The target is NusA from Methanomicrobia, a probable transcription termination protein, possibly represented here by a single domain.

Target sequence: MMTLKLNTENIRYINIFEDITGTKVKDCIVDNEMNKIIVVVEQGKIGRAIGKGGSNIKKIKRLLNKNIEIIEYSSDIMEFITNIMGNICVKNVRILEKNGKKCVYIEVPQKEKGIAIGKRGQRIKKVKMLLRRNQNIDDVVIS

Starting minibinder: NEEAEEELDTLYSAASLFLRYVREAFRKGELKDEEDRKESIENLEEFIRVLRELMKENGIKSEEAEKIIKQLEEMAEELQ

In silico complex, binder last:
Amino acid sequence: MMTLKLNTENIRYINIFEDITGTKVKDCIVDNEMNKIIVVVEQGKIGRAIGKGGSNIKKIKRLLNKNIEIIEYSSDIMEFITNIMGNICVKNVRILEKNGKKCVYIEVPQKEKGIAIGKRGQRIKKVKMLLRRNQNIDDVVIS
Amino acid sequence: NEEAEEELDTLYSAASLFLRYVREAFRKGELKDEEDRKESIENLEEFIRVLRELMKENGIKSEEAEKIIKQLEEMAEELQ
């Protein structure tokens, strides 16, 4: 199943990405402040999306004049969290439900907490958005 | 020049993403098929080639790029 934000800008980016990479997009988030798009690609296709030596990413960046971040979708929430967190070590994940709201607690090494939250909380905002849109998670806490 | 450094940043980010993907697939035992390993090795080596070529042709020195190249080499060796 695919959750897409339906507006003209996202649809254009999705079409170009899918045409160049031959992969299916699960979600596309536009961050105009960072001049960046975040693309969630179908599971198992991240290597195809990147292209040999980064060839596809270079072409997309050139055509769109935007930075691109690619995240692999996973139906397994633990795997998807790991994919979102990237190079940040995920020591443990707890999912708690209270009053019909799901909150994910992601434990990271103490040294990496600042990186996980990001300047002015920009990274944790991205993590929250991706998990909300793709896994129905209402909140995320870095512990 | 700024255009070359921007391209280096783009390639660095792509290489880092691919390296993480390969490390995870290797950790999960998902690279047991010889053709999949060969394809991954070829792409790791292609990243190494394009990163080095870009830096050499433009006189760019980058500690981050040298570190990722070493990691790409180590992963490629592990897959063989």

The site includes the target's helical I46, G47, I50, K58, K61, E79 and N83, strand residues I70 and E72, and a glycine-rich loop spanning G51 to G54. All structures and binding changes here come from computation, and none has been measured.

Q: In the binder's second helix, E46 rests against target K52 and G53, and F47 against target I50, G53 and G54. Does E46K+F47W raise predicted affinity?

A: No, it falls sharply, and the mutant cannot be placed reliably. Lysine may repel target K52, or tryptophan may crowd the loop.

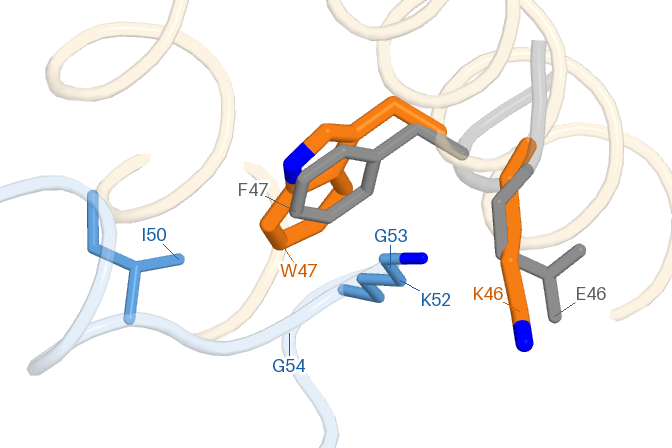
Binder edits E46K+F47W near target I50 and K52 to G54, with old side chains gray, new ones orange and target residues blue. Throughout, dashed lines are the polar contacts of just the one model drawn; the text follows the consensus of the predictions, so the two can differ.

Q: F18, in the binder's first helix, covers target G47 and I50, which binder F47 also touches. Should F18L+F47R be avoided?

A: Yes, predicted binding drops steeply, leaving no dependable pose. Charged arginine probably suits this nonpolar patch poorly, and leucine covers less of it.

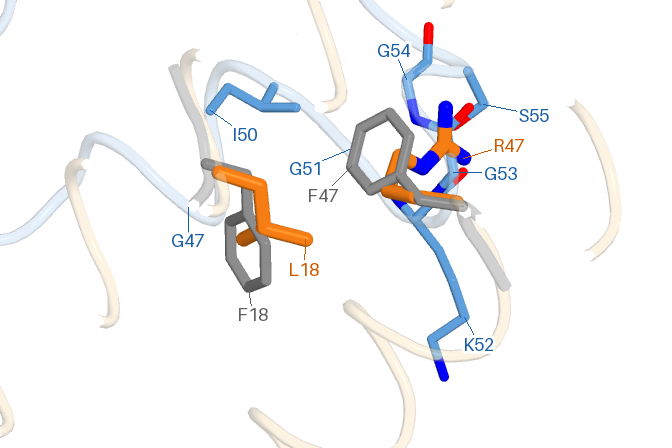
F18L+F47R overlaid on the earlier pose, near target G47, I50 and G54.

Q: On the first helix, binder E7 forms a salt bridge with target K58, and binder A14 grazes target I50, G54 and I57. Does E7K+A14P gain or lose affinity in the model?

A: It loses heavily, and its placement is uncertain. Proline may kink the helix, while lysine would turn attraction into repulsion.

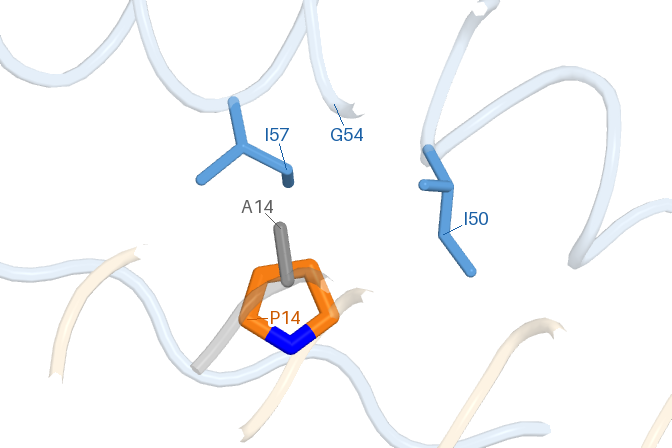
A14P near target I50, G54 and I57.

Q: Binder R20 lies against target G86, and binder F47 against the glycine-rich loop. How does R20N+F47T compare with the running best?

A: It is predicted to underperform badly, with no convincing pose. Small, polar threonine probably cannot replace the ring's broad surface.

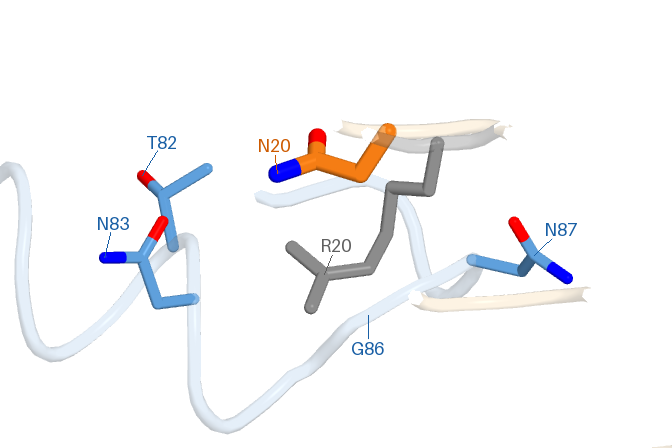
R20N near target N83, G86 and N87.

Q: Binder E6 touches target K61 and forms a salt bridge with it, while binder F47 reaches target I50 and the loop. Does E6D+F47Y improve predicted affinity?

A: No, it greatly reduces it. Binder D6 keeps the bridge, and binder T10 gains a hydrogen bond to target K61. Tyrosine hydrogen-bonds to the target backbone at G51 and G54 but leaves I50, perhaps a poor trade.

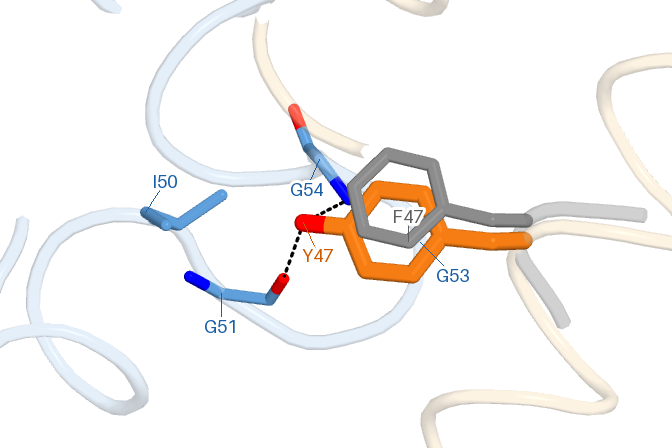
F47Y near target I50, G51, G53 and G54.

Q: Binder E7 pairs with target K58, and binder F18 covers target G47 and I50. Should E7A+F18A be avoided?

A: Yes, modelled binding drops drastically and no clear pose emerges. Alanine offers neither charge nor much surface, so either loss could matter.

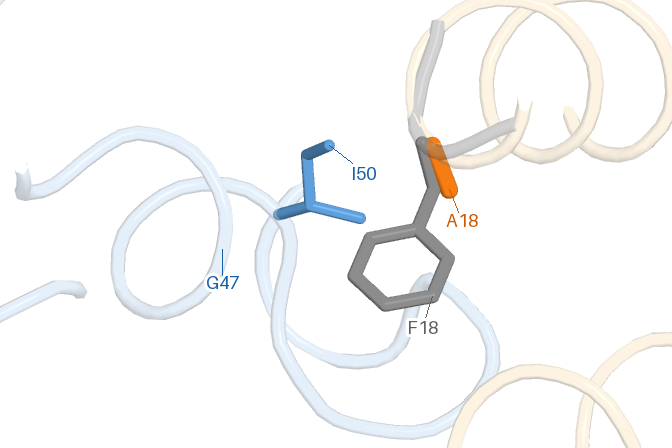
F18A overlaid on the earlier pose, near target G47 and I50.

Q: Binder E42, on the second helix, forms a salt bridge with target K52, while binder L72, on the third, makes no lasting contact. Does E42D+L72Q gain or lose predicted affinity?

A: It gains, becoming the running best. Binder D42 only brushes target K52 and binder Q72 stays off the interface, so the contacts do not explain why.

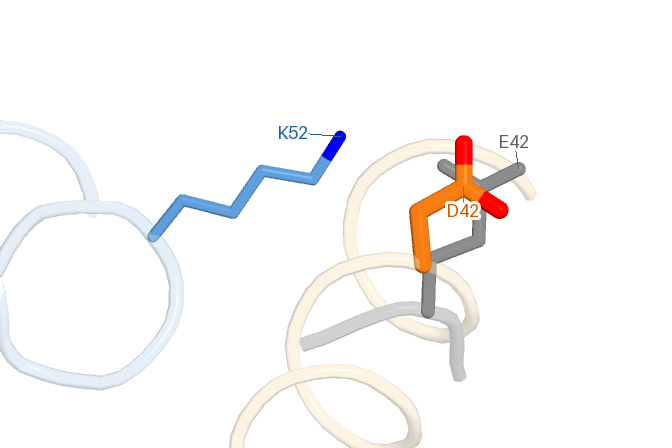
E42D near target K52.

Q: Binder E6 bridges to target K61, and binder A65, on the third helix, lies clear of the target. How does E6D+A65V compare with the running best?

A: It is predicted to outperform it, and both edits are kept. Binder V65 makes no steady contact, but D6 holds the bridge and T10 again hydrogen-bonds to target K61. The shorter acid may arrange that lysine better, and tyrosine now looks the likelier cause of the E6D+F47Y loss.

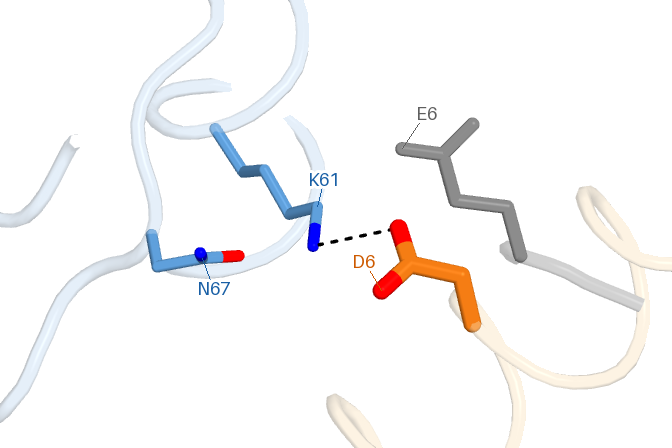
E6D near target K61 and N67.

Q: Binder T10 touches and hydrogen-bonds to target K61, and binder R20 meets target G86. Does T10I+R20N raise predicted affinity?

A: No, it reduces it. Binder N20 hydrogen-bonds to target N87, and binder I10 still touches target K61 but has no hydroxyl to offer. The binder's D6 bridge also disappears, so disturbing the lysine's polar partners may be the cost.

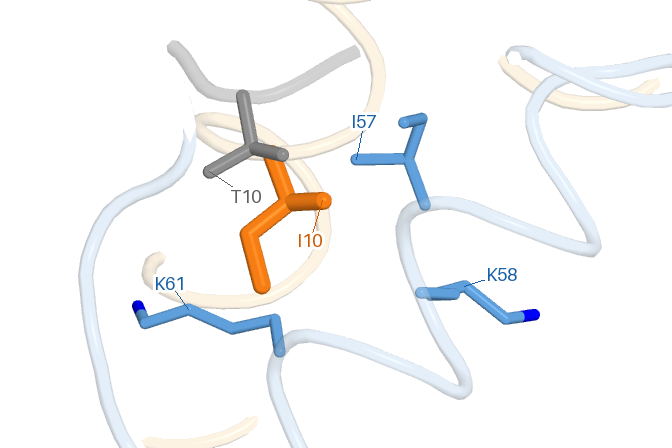
T10I near target I57, K58 and K61.

Q: Binder D6 and K28, toward opposite ends of the first helix, form salt bridges with target K61 and E79, respectively. Should D6G+K28E be avoided?

A: Yes, predicted binding plunges. Both bridges vanish, along with binder T10's hydrogen bond. Glycine may also loosen the helix, and glutamate may repel target E79.

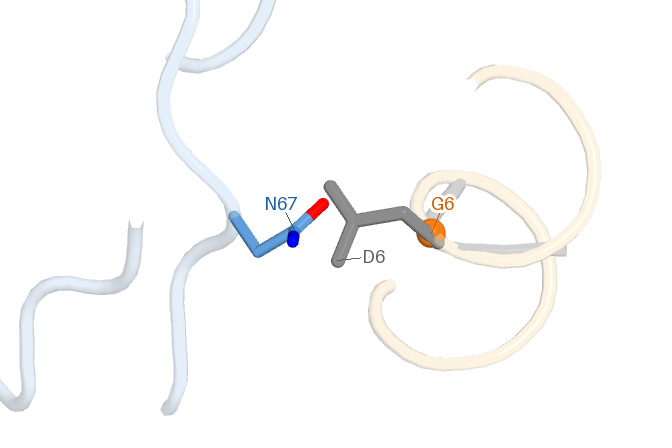
D6G near target N67, with the old binder overlaid on the new pose.

Q: In the running best, binder L11 lies against target G54, and binder D42 brushes target K52. Does L11E+D42Y gain or lose affinity in the model?

A: It loses a great deal, with no trustworthy pose. A charge pressed against the glycine loop may be costly, though the bulky tyrosine could contribute.

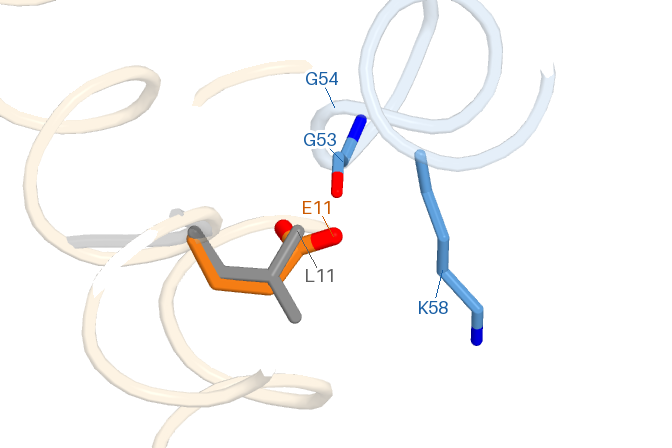
L11E overlaid on the earlier pose, near target G53, G54 and K58.

Q: Binder S16 hydrogen-bonds to target N87, and binder F18 covers target G47 and I50. How does S16L+F18L compare with the running best?

A: It is predicted to underperform. Both leucines merely skim those partners, and binder N43 loses its hold on target K52 and G53. Binder Y21 gains a hydrogen bond to the target's G44 backbone, apparently too little compensation.

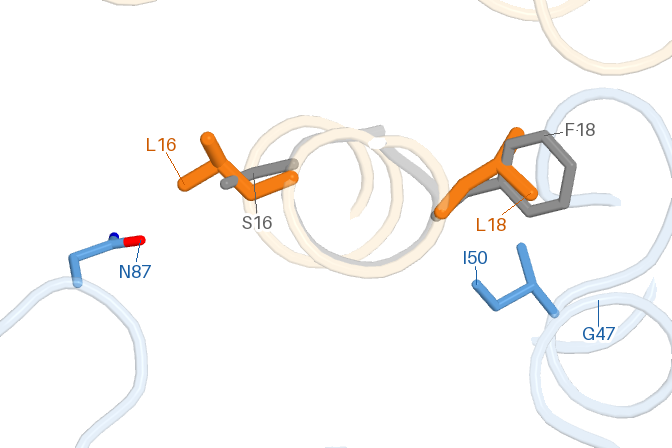
S16L+F18L near target G47, I50 and N87.

Q: With binder S16 still bonded to target N87 and binder F18 over target G47 and I50, does S16H+F18M improve predicted affinity?

A: No, it lowers it. The new side chains touch the same partners, but the hydrogen bonds from binder positions 16 and 43 are gone. Flexible methionine may support the interface less well than a flat ring.

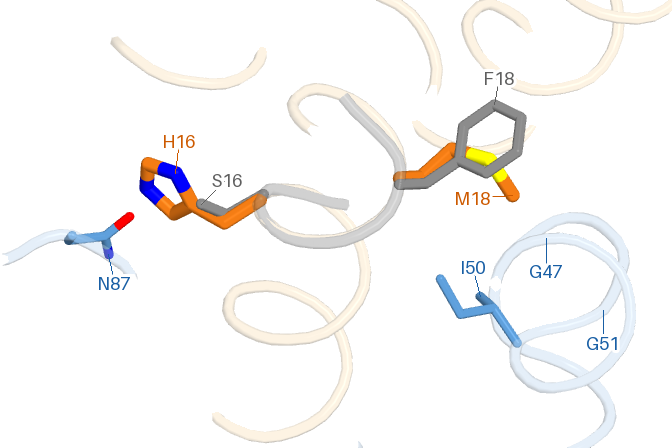
S16H+F18M near target G47, I50 and N87.

Q: Binder L17 nestles among target I46, I50 and I70, next to binder F18 on target G47 and I50. Should L17V+F18L be avoided?

A: Yes, modelled binding drops. Valine keeps those partners and binder Y21 reaches target E72, but L18 makes only glancing contact. Binder T10's hydrogen bond and N43's contact with target K52 also go, suggesting that smaller side chains seat the binder less snugly.

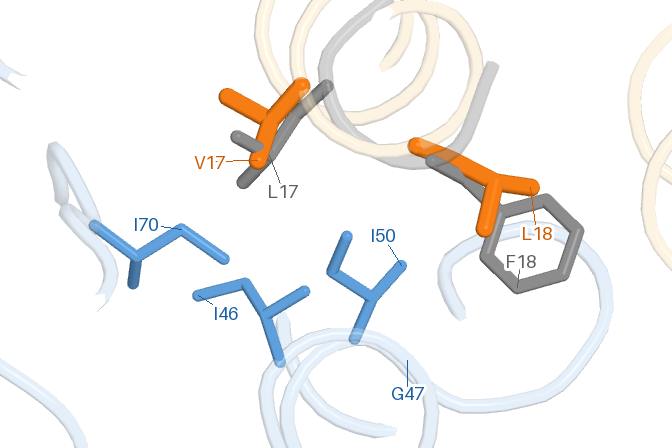
L17V+F18L near target I46, G47, I50 and I70.

Q: Binder A14 sits just within reach of target I50, G54 and I57, and binder F47 lies over the loop. Does A14N+F47L gain or lose predicted affinity?

A: It loses severely and cannot be positioned reliably. Asparagine may be too large and polar here, and leucine lacks a flat face for the glycines.

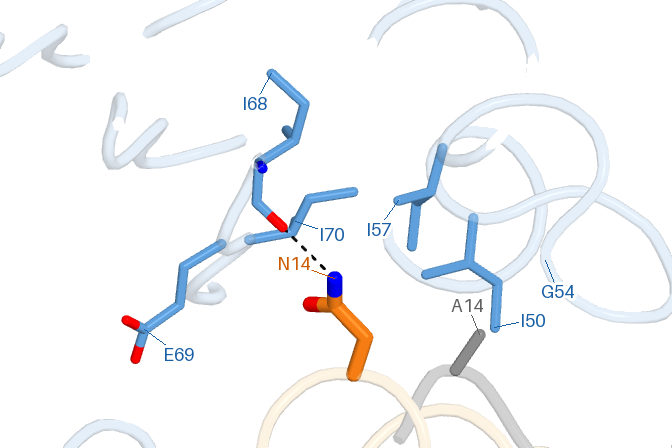
A14N near target I50, G54, I57 and I70.

Q: Binder R23 and E24, on the first helix, make no steady target contact. How does R23K+E24K compare with the running best?

A: It is predicted to outperform it and is carried forward. Binder K24 forms salt bridges with target E72 and E79 and a hydrogen bond with N83, while binder K23 stays unengaged. Reversing the charge beside an acidic patch is the likely reason, although neither edit is tested alone.

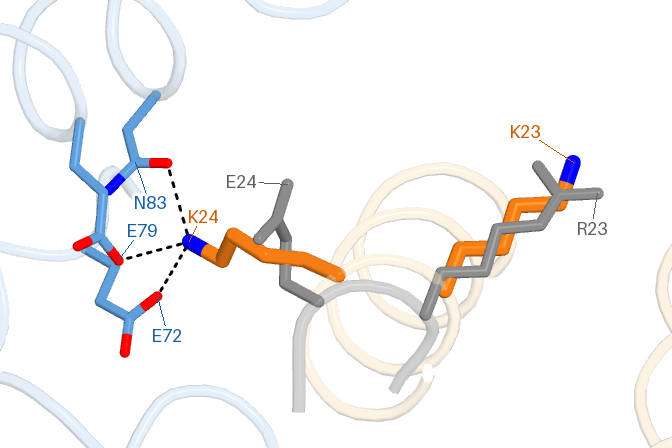
R23K+E24K near target E72, E79 and N83.

Q: Binder L11 now leans on target K58, and binder K24 engages target E72, E79 and N83. Does L11F+K24H raise predicted affinity?

A: No, it falls a long way. Phenylalanine still meets target K58, but histidine keeps none of lysine's contacts, probably because it is shorter and mostly uncharged.

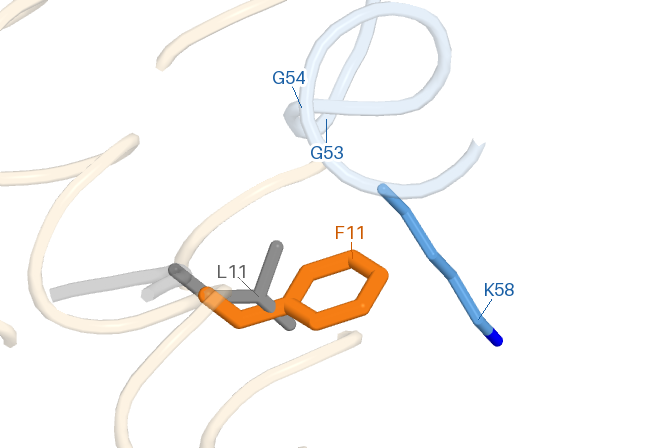
L11F near target G53, G54 and K58.

Q: Binder E7 bridges to target K58, and binder D42 grazes target K52. Should E7Y+D42E be avoided?

A: Yes, predicted binding declines. Binder E42 also only grazes its lysine. Binder Y7 touches and hydrogen-bonds to target K58, and binder Y21 bonds to the target's G44 backbone. Those gains may not offset losing the salt bridge, binder L11's contact with target K58 and binder T10's hydrogen bond.

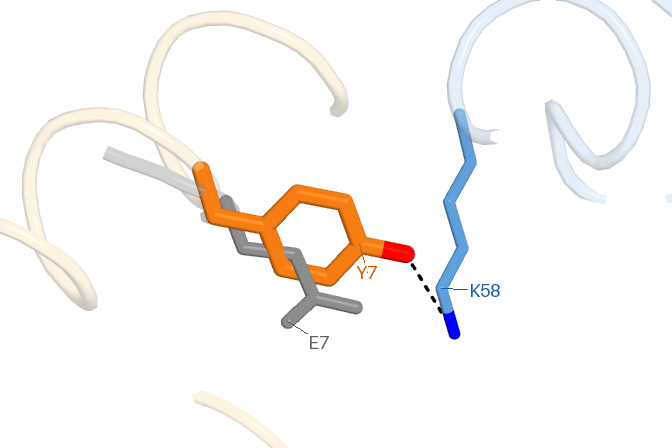
E7Y near target K58.

Q: Binder L11 rests on target K58, while binder N43 touches target K52 and hydrogen-bonds to the G53 backbone. Does L11Y+N43Y gain or lose affinity in the model?

A: It loses substantially. Binder Y11 spreads over target G53, G54 and K58, and binder Y43 over target G47, G51 and K52, but the backbone hydrogen bond is gone. Extra bulk may disturb the fit around the loop.

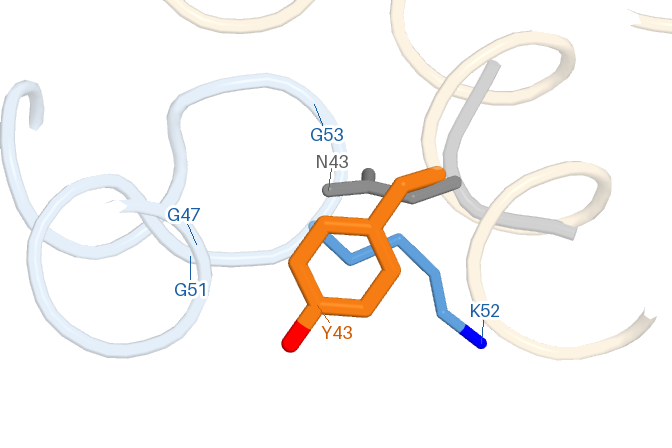
N43Y near target G47, G51, K52 and G53.

The best design overall carries E6D+R23K+E24K+E42D+A65V+L72Q. It is predicted to bind far better than the start, with a confidently modelled interface.

Final sequence: NEEAEDELDTLYSAASLFLRYVKKAFRKGELKDEEDRKESIDNLEEFIRVLRELMKENGIKSEEVEKIIKQQEEMAEELQ

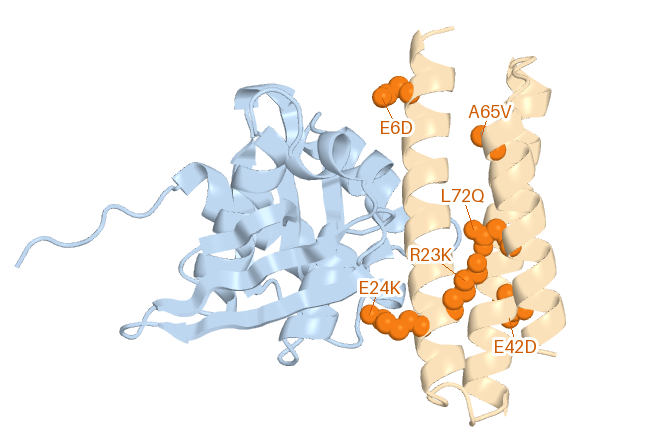
The final complex, with the target pale blue, the binder pale orange and side chains changed from the start as orange spheres.

The predictions favor a nonpolar center, with binder L17, F18, Y21 and F47 covering target I46, G47, I50 and the glycine-rich loop. Every mutant replacing either phenylalanine fares worse, though always alongside another edit. Nearby, they favor small A14, medium-sized L11 and N43's hydrogen bond to the loop backbone.

Around that center, they favor complementary charges: binder D6 and E7, supported by T10's hydroxyl, for target K61 and K58, and binder K24 and K28 for the acidic patch at target E72 and E79. They disfavor breaking those pairs, putting proline or glycine in the first helix, and adding bulk or charge against the loop's glycines.